The target is the flagellar protein FliT from Shewanella: MKQLSEKNLQIEELLKNIDNTPSENESSDELVSNLLVLIGERQILLDNLKFEDEETERKMLEQQISIGKVFEQKVIALQKHIQSLLQARKKNQRQINVYQSIDSNK

The starting binder is an antibody Fv: VH: QITLKESGPTLVKPTQTLTLTCTFSGFSLSTSFVVVSWIRQPPGKALEWLASIDFFDDKYNNPSLKSRLTVTKDTSKNQVVLTMTNMDPVDTATYYCARARLFLGGISDFDVWGQGTLVTVSS VL: DIQMTQSPSSLSTSVGDRVTITCRASQGINYDLAWYQQKPGKAPKLLIYAASLLHSGVASRFSGSGSGTDFTFTISSLQPEDVATYFCQQYYNNVWTFGQGTKLEIK

Backbone model:
Amino acid sequence: MKQLSEKNLQIEELLKNIDNTPSENESSDELVSNLLVLIGERQILLDNLKFEDEETERKMLEQQISIGKVFEQKVIALQKHIQSLLQARKKNQRQINVYQSIDSNK
Amino acid sequence: QITLKESGPTLVKPTQTLTLTCTFSGFSLSTSFVVVSWIRQPPGKALEWLASIDFFDDKYNNPSLKSRLTVTKDTSKNQVVLTMTNMDPVDTATYYCARARLFLGGISDFDVWGQGTLVTVSS
Amino acid sequence: DIQMTQSPSSLSTSVGDRVTITCRASQGINYDLAWYQQKPGKAPKLLIYAASLLHSGVASRFSGSGSGTDFTFTISSLQPEDVATYFCQQYYNNVWTFGQGTKLEIK
Repeated sequence: MKQLSEKNLQIEELLKNIDNTPSENESSDELVSNLLVLIGERQILLDNLKFEDEETERKMLEQQISIGKVFEQKVIALQKHIQSLLQARKKNQRQINVYQSIDSNK
Repeated sequence: QITLKESGPTLVKPTQTLTLTCTFSGFSLSTSFVVVSWIRQPPGKALEWLASIDFFDDKYNNPSLKSRLTVTKDTSKNQVVLTMTNMDPVDTATYYCARARLFLGGISDFDVWGQGTLVTVSS
Repeated sequence: DIQMTQSPSSLSTSVGDRVTITCRASQGINYDLAWYQQKPGKAPKLLIYAASLLHSGVASRFSGSGSGTDFTFTISSLQPEDVATYFCQQYYNNVWTFGQGTKLEIK
């Protein structure tokens, strides 16, 4: 649980940095790549959670679902933003595969 | 590699009770935060969700099938069992088990499916 | 129950064409919608979840969009291997419902 809470904080801080970075900035690609790595690491921690009792387990799982829902919403918004930027500036760009990076860490 | 396999009878008579078992490999029901669901598909028709059971043994049944359905979990055997009472020829379908795992935005959709088993209800 | 209305029911088009399939929910489901591909005799395969997020290993020609009640699935350039039936499915509540499906064929 401590490792998961620390990972959640890392993701939250990175999302704030992405929100504060202009979308045309070249460093936004690196921030997105780092976000996807952190999300993958979070998933590994979730998959390996172990609890001593059902009451604690249920409460903690509900909290992680709520946190993950917020992260999902921000990933969806980020994907749309990057696609819009690339359409406005480059005609032949392939669709950005934020999705594939997240799933490859499953 | 994660796999799900449906097993049970392929032919039942009208009014009989159907029992299907889903057996999991590559992950443990006792330590995984998953929802396991039964979904059927009559030949040439749409998918219909039947019933689900989560990690906490909370159960969810399709309201249109009311009390015909019972879903249970046996973590020691890594199995989920569906029981469906009072079978009728209209229940002829391919029956799938599928799982959804806790992921990013909560319980996502069904990412792993069994191959399905055709159950024919006929005299 | 949340009803999912999918259209068209069938579609025949050419390799390289853009394909659009729509799905409408009878009430708001935010973005809790998945798209599946099903080939004859096979189990469904998850393509898209959360309305727009591609599942692992899914080709980039597939995309999804929408929120609330109206959702769109797109194949940007149809390939021969995309012949299948496509389903939407909502998971907003614990009563999962599927669209009736769209059968996609090549002329």

Binder residues carry H: or L: for the heavy or light chain, and unprefixed residues belong to FliT. Numbering runs sequentially along each chain, following no antibody scheme. Every structure and change in binding here is computed, and none is measured.

The site is mostly helical. The heavy chain covers a hydrophobic patch that includes L46, L49, F51, L61 and I65, bordered by the charged D47, E57 and R58. The light chain meets the stretch from K69 to I76 and reaches Q100 and D103. Each mutant is built on, and compared with, the current lead, initially the starting binder.

With L:W96R, the predicted hold on FliT tightens. Neither tryptophan nor arginine at this CDR-L3 position keeps a contact with the target, so the contacts do not explain the gain. The mutant becomes the current lead.

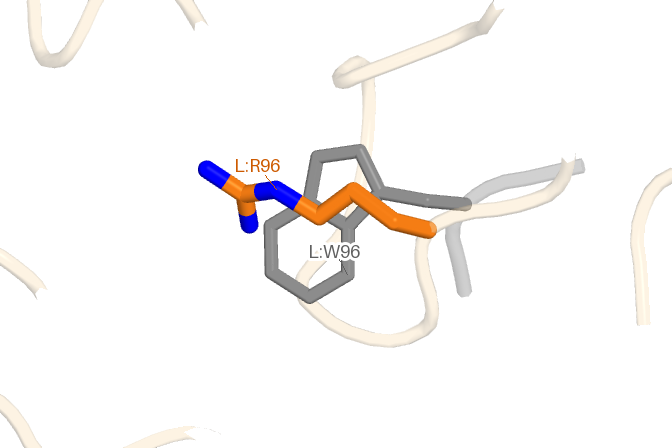
L:W96R, with the old side chain gray and the new one orange; target residues, blue in close-ups, are too distant to appear here. In every panel, a dashed line is a polar contact in that particular model; some don't hold up in repeat predictions, and the text doesn't count them.

Next comes L:S52R, and modelled binding is greatly diminished. The CDR-L2 serine hydrogen-bonds to Q79 through both backbone and side chain, whereas the mutant cannot be placed reliably on FliT. Arginine is probably too large for this spot.

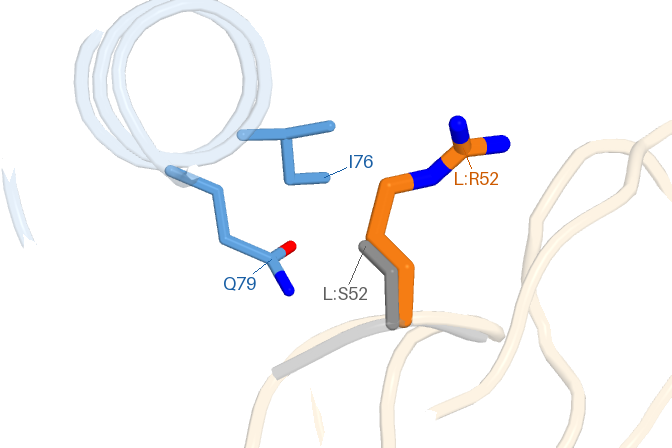
L:S52R laid onto the earlier pose, beside I76 and Q79.

In the H:G105K mutant, the computed interaction is much weaker. This CDR-H3 glycine makes a backbone hydrogen bond to K69, and with lysine no dependable binding arrangement emerges. A long side chain may crowd the helix while bringing positive charge near K69.

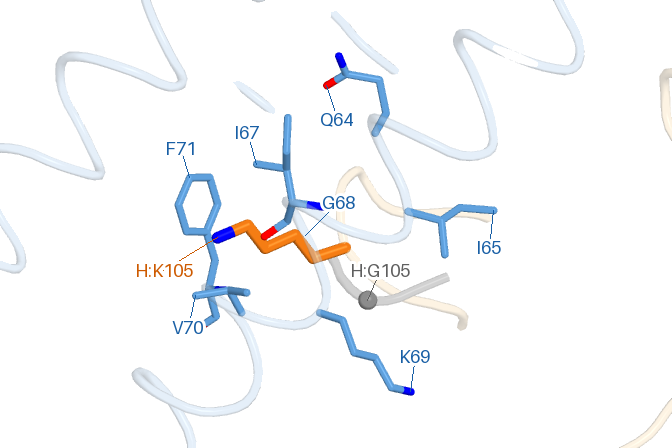
H:G105K laid onto the earlier pose, near I65, G68 and K69.

The effect of H:G105L is a large drop in predicted engagement. Where glycine bonds to K69, leucine leaves the binder's placement uncertain. Since an uncharged side chain also fares badly, the likely requirement is glycine's small size or backbone freedom.

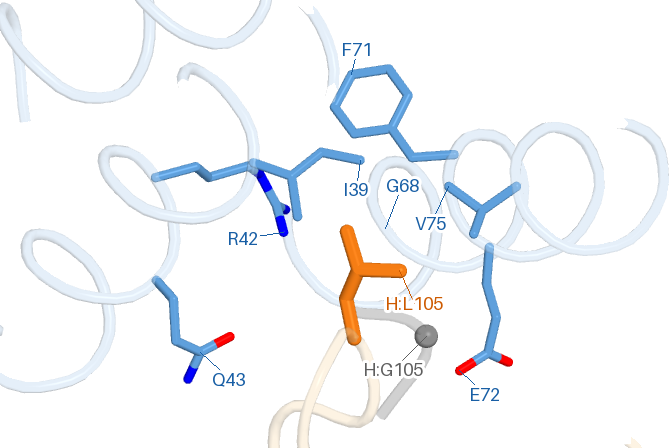
H:G105L laid onto the earlier pose, near I39, Q43, F71 and E72.

Carrying H:F55S, the binder is predicted to bind far more weakly than the current lead. The CDR-H2 phenylalanine has no persistent target contact in that lead, yet serine yields no trustworthy complex. Direct contacts offer no explanation, though the ring may support its loop.

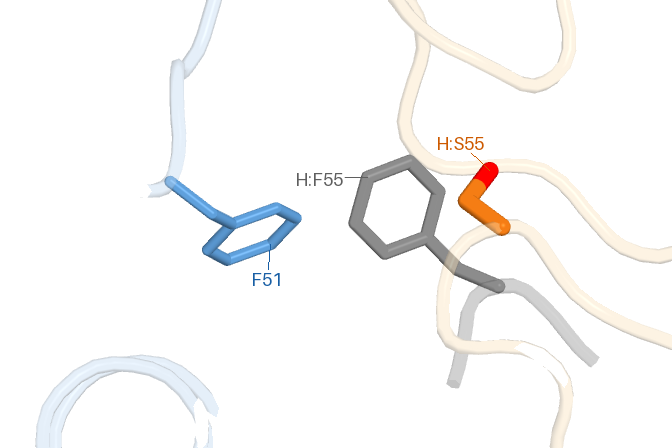
H:F55S laid onto the earlier pose, with F51.

Given L:D32Y, binding is expected to fall far short of the current lead. The CDR-L1 aspartate forms a salt bridge with K69, despite lying near the like-charged E72. The mutant's position is unresolved, plausibly because tyrosine removes that charge pair and adds bulk.

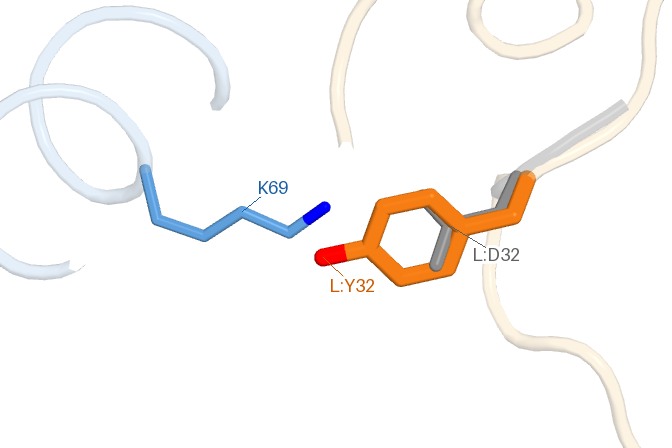
L:D32Y laid onto the earlier pose, with K69.

With L:L53N, the modelled grip loosens sharply. The CDR-L2 leucine rests against V75 and I76, and the asparagine mutant has no reliable fit. A polar amide is presumably a poor partner for these hydrocarbon side chains, which cannot replace its hydrogen bonds to water.

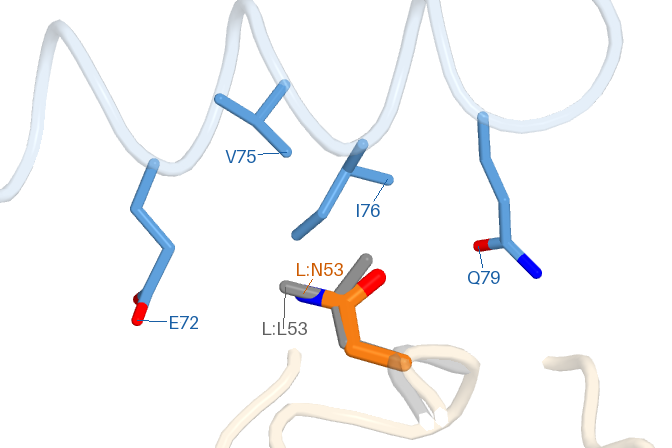
L:L53N laid onto the earlier pose, beside E72, V75, I76 and Q79.

The replacement L:Y31L greatly diminishes predicted binding. The CDR-L1 tyrosine lies along E72, Q73 and I76 and hydrogen-bonds to E72; with leucine, the complex is poorly defined. This partly polar surface may need a side chain capable of hydrogen bonding.

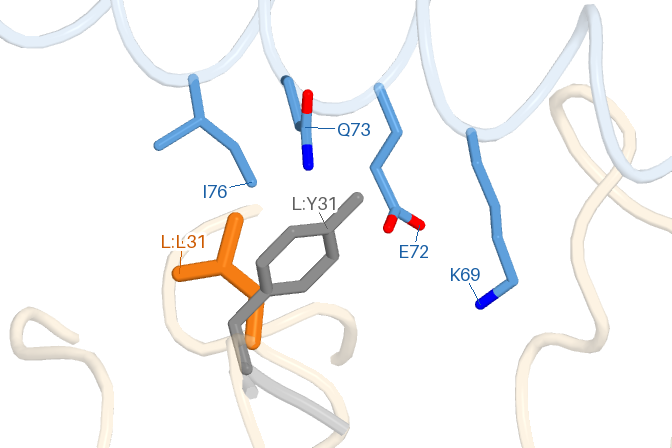
L:Y31L with K69, E72, Q73 and I76.

In the H:F56Y mutant, the computed interaction weakens. The CDR-H2 phenylalanine sits against E57, R58 and L61. Tyrosine keeps these neighbours, adds E54 and hydrogen-bonds to the backbone of R58, so the contacts alone do not account for the loss. Partly burying the hydroxyl may cost more than its bond returns.

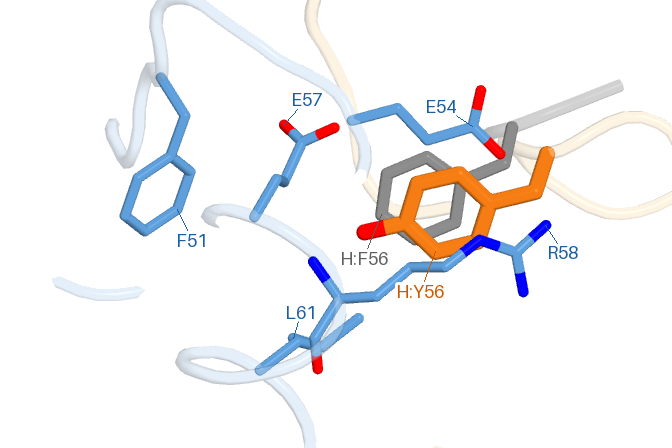
H:F56Y among F51, E54, E57, R58 and L61.

The effect of H:R101S on modelled engagement is a steep reduction. The CDR-H3 arginine forms a salt bridge with D47, and the serine mutant cannot be positioned with confidence. Serine probably lacks both the reach and the charge to serve this acidic residue.

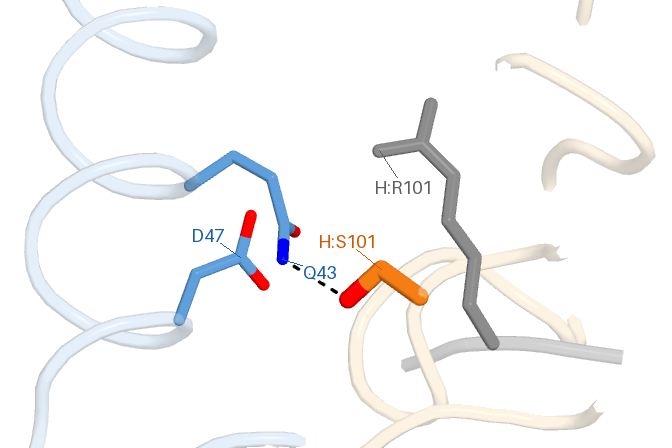
H:R101S with Q43 and D47.

Carrying H:G106E, the binder has a weaker predicted interaction than the current lead. This CDR-H3 glycine only grazes I65, and the mutant's geometry is uncertain. Added bulk or repulsion from E72 could be responsible, but the contacts do not settle it.

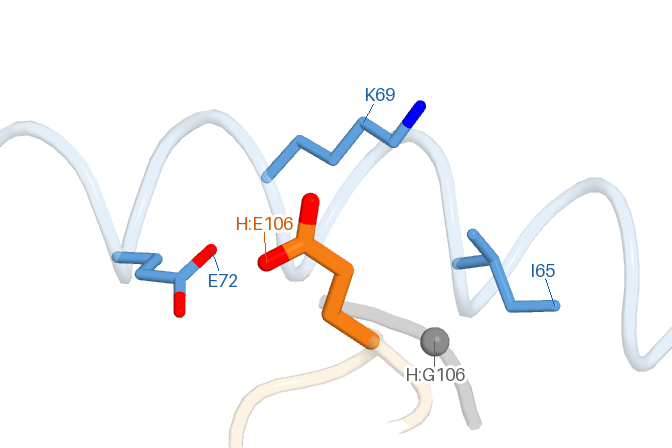
H:G106E near I65, K69 and E72.

Given H:F33R, the mutant is expected to surpass the current lead by a wide margin. The CDR-H1 phenylalanine leans on L49, F51 and L61. Arginine keeps the L61 contact, hydrogen-bonds to the backbones of L46 and L49, and forms a salt bridge with E57. Elsewhere, H:L104 gains contact with G68, and L:Y31 bonds to the backbone of K69. Although the patch looks hydrophobic, its backbone carbonyls and neighbouring carboxylate appear to suit a positive hydrogen-bond donor on a long stem. This mutant becomes the current lead, retaining L:W96R.

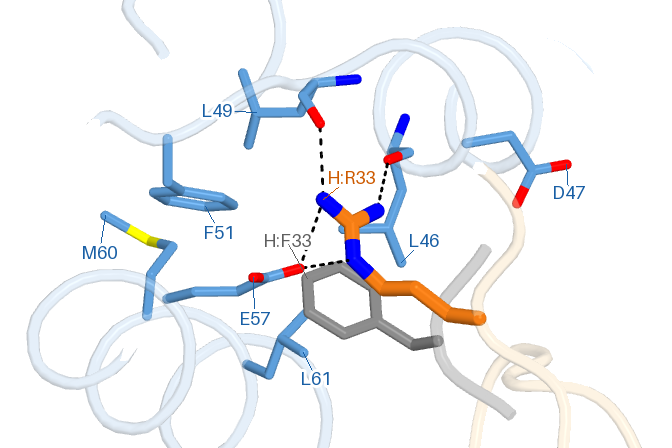
H:F33R among L46, L49, F51, E57 and L61.

With H:D109G and L:S52A together, the predicted hold tightens. Position H:109, in CDR-H3, has no lasting target contact before or after, and at L:52 both serine and alanine now only brush I76 and Q79. Meanwhile L:H55 and L:S56 gain contact with Y99, and H:L104 loses its backbone hydrogen bond to Q43. The benefit may be indirect, and neither replacement can be credited alone. Both pass into the current lead.

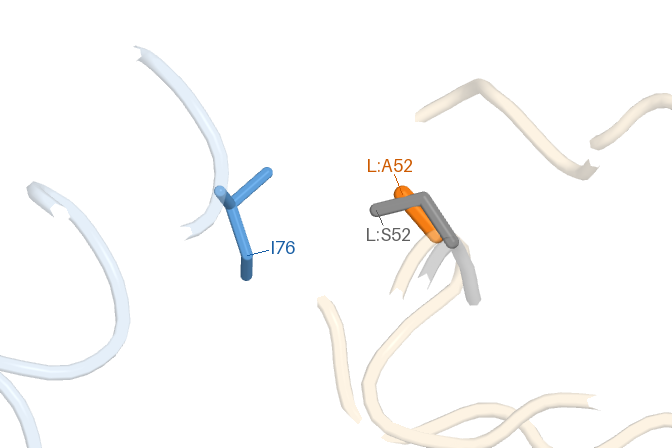
L:S52A beside I76.

Next is L:Y31N, which leaves modelled binding essentially unaffected. Tyrosine's contacts with Q73 and I76 give way to a hydrogen bond from asparagine to E72, and L:L53 loses touch with V75. Set beside the leucine mutant, this suggests that a polar group matters more here than a ring. The current lead keeps tyrosine.

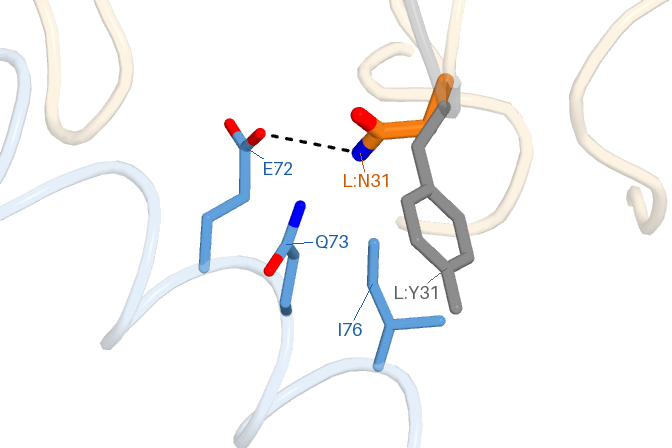
L:Y31N with E72, Q73 and I76.

In the H:F56M mutant, the computed interaction is roughly preserved. Methionine still touches E54, E57 and R58, but not L61. H:R101 gains a hydrogen bond to the backbone of I102, while H:F103 and L:H55 lose contact with Y99. A flexible nonpolar side chain seems an adequate substitute for the ring, but the replacement is not carried forward.

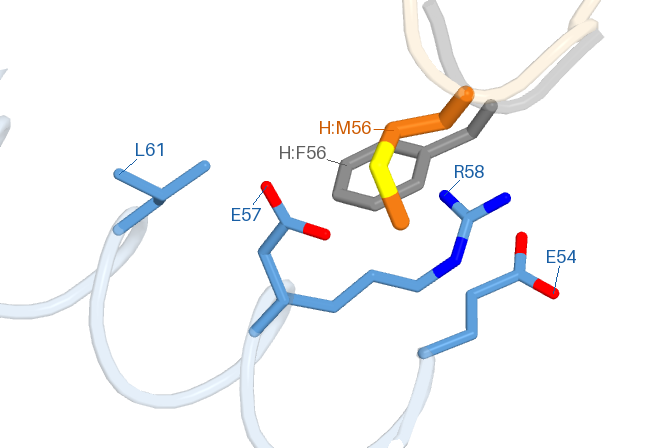
H:F56M among E54, E57, R58 and L61.

The effect of H:R33I is reduced predicted engagement. Isoleucine retains the L61 contact but loses the E57 salt bridge and the bonds to the L46 and L49 backbones. H:F55 trades L61 for E57, and H:F103 and L:Y49 part from Y99. This supports the inference that arginine's polar tip supplies its advantage.

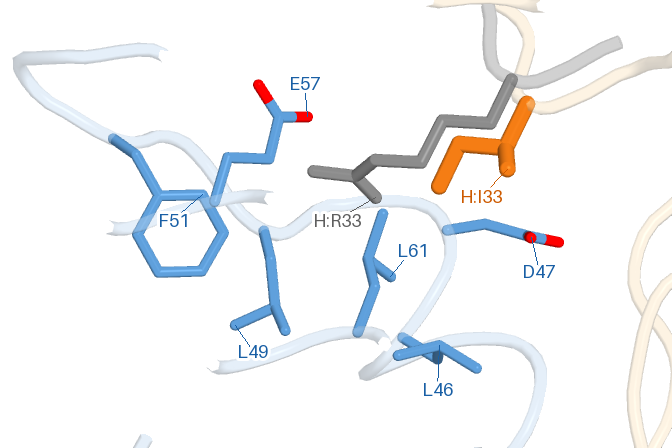
H:R33I among L46, L49, F51, E57 and L61.

Carrying H:L104H and H:D111E, both in CDR-H3, the binder forms a weaker modelled interaction than the current lead. Leucine nestles among I39, G68, F71 and E72, whereas histidine only skims Q43, L46, I65, K69 and E72. Neither acid at H:111 holds a target contact. The binder shifts, bringing L:A52 against I76 while H:F55 loses L61 and H:F103 loses Y99 and I102. Poorer hydrophobic packing is a plausible cause, though the two replacements are not tested separately.

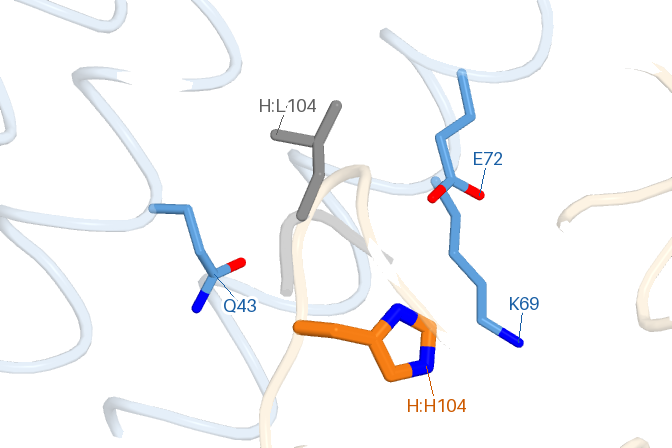
H:L104H with Q43, K69 and E72, the old binder laid onto the new pose.

Given L:S56M, binding is expected to about equal that of the current lead. The CDR-L2 serine touches Y99 and Q100, while methionine makes no consistent contact, suggesting that this position contributes little. Serine stays.

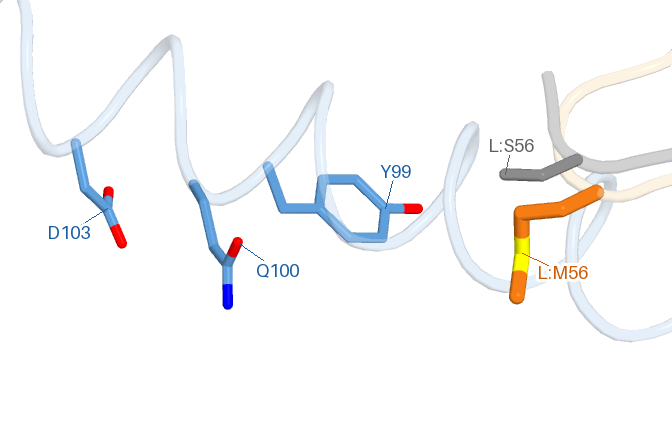
L:S56M near Y99, Q100 and D103.

The best design overall carries H:F33R, H:D109G, L:S52A and L:W96R, and is predicted to bind far better than the start, with a confidently modelled interface. Its sequence is: VH: QITLKESGPTLVKPTQTLTLTCTFSGFSLSTSRVVVSWIRQPPGKALEWLASIDFFDDKYNNPSLKSRLTVTKDTSKNQVVLTMTNMDPVDTATYYCARARLFLGGISGFDVWGQGTLVTVSS VL: DIQMTQSPSSLSTSVGDRVTITCRASQGINYDLAWYQQKPGKAPKLLIYAAALLHSGVASRFSGSGSGTDFTFTISSLQPEDVATYFCQQYYNNVRTFGQGTKLEIK

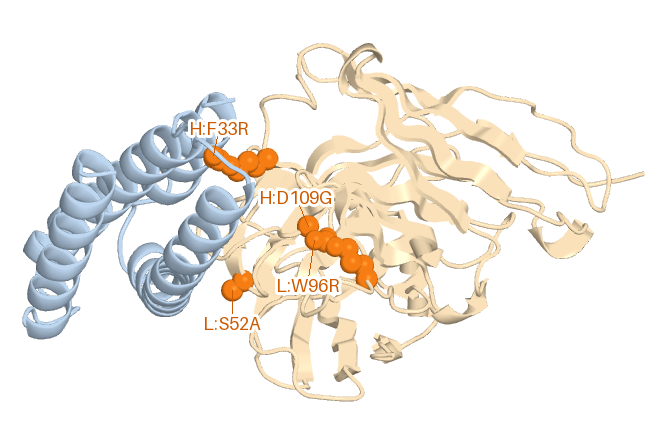
The whole final complex, with FliT pale blue, the binder pale orange and side chains that differ from the start as orange spheres.

For FliT, the predictions favor hydrophobic packing framed by matched charges. They prefer arginine at H:33 for E57 and the L46 and L49 backbones, arginine at H:101 for D47, and aspartate at L:32 for K69. H:D58 also pairs with R58, though no mutant tests it. For packing, they favor phenylalanine at H:55, phenylalanine or methionine at H:56, leucine at L:53 against V75 and I76, and probably leucine at H:104 against I39 and F71. Position L:31 suits a hydrogen-bonding side chain, tyrosine or asparagine. Small residues are preferred at H:105 and H:106, both glycine, and at L:52, serine or alanine. Away from the contacts, arginine is favored over tryptophan at L:96, while glycine at H:109 has support only alongside L:S52A.

The predictions discourage adding bulk at the small positions, removing the tested salt bridges, and putting polar groups in place of nonpolar packing side chains, even when, as at H:56, doing so adds a hydrogen bond.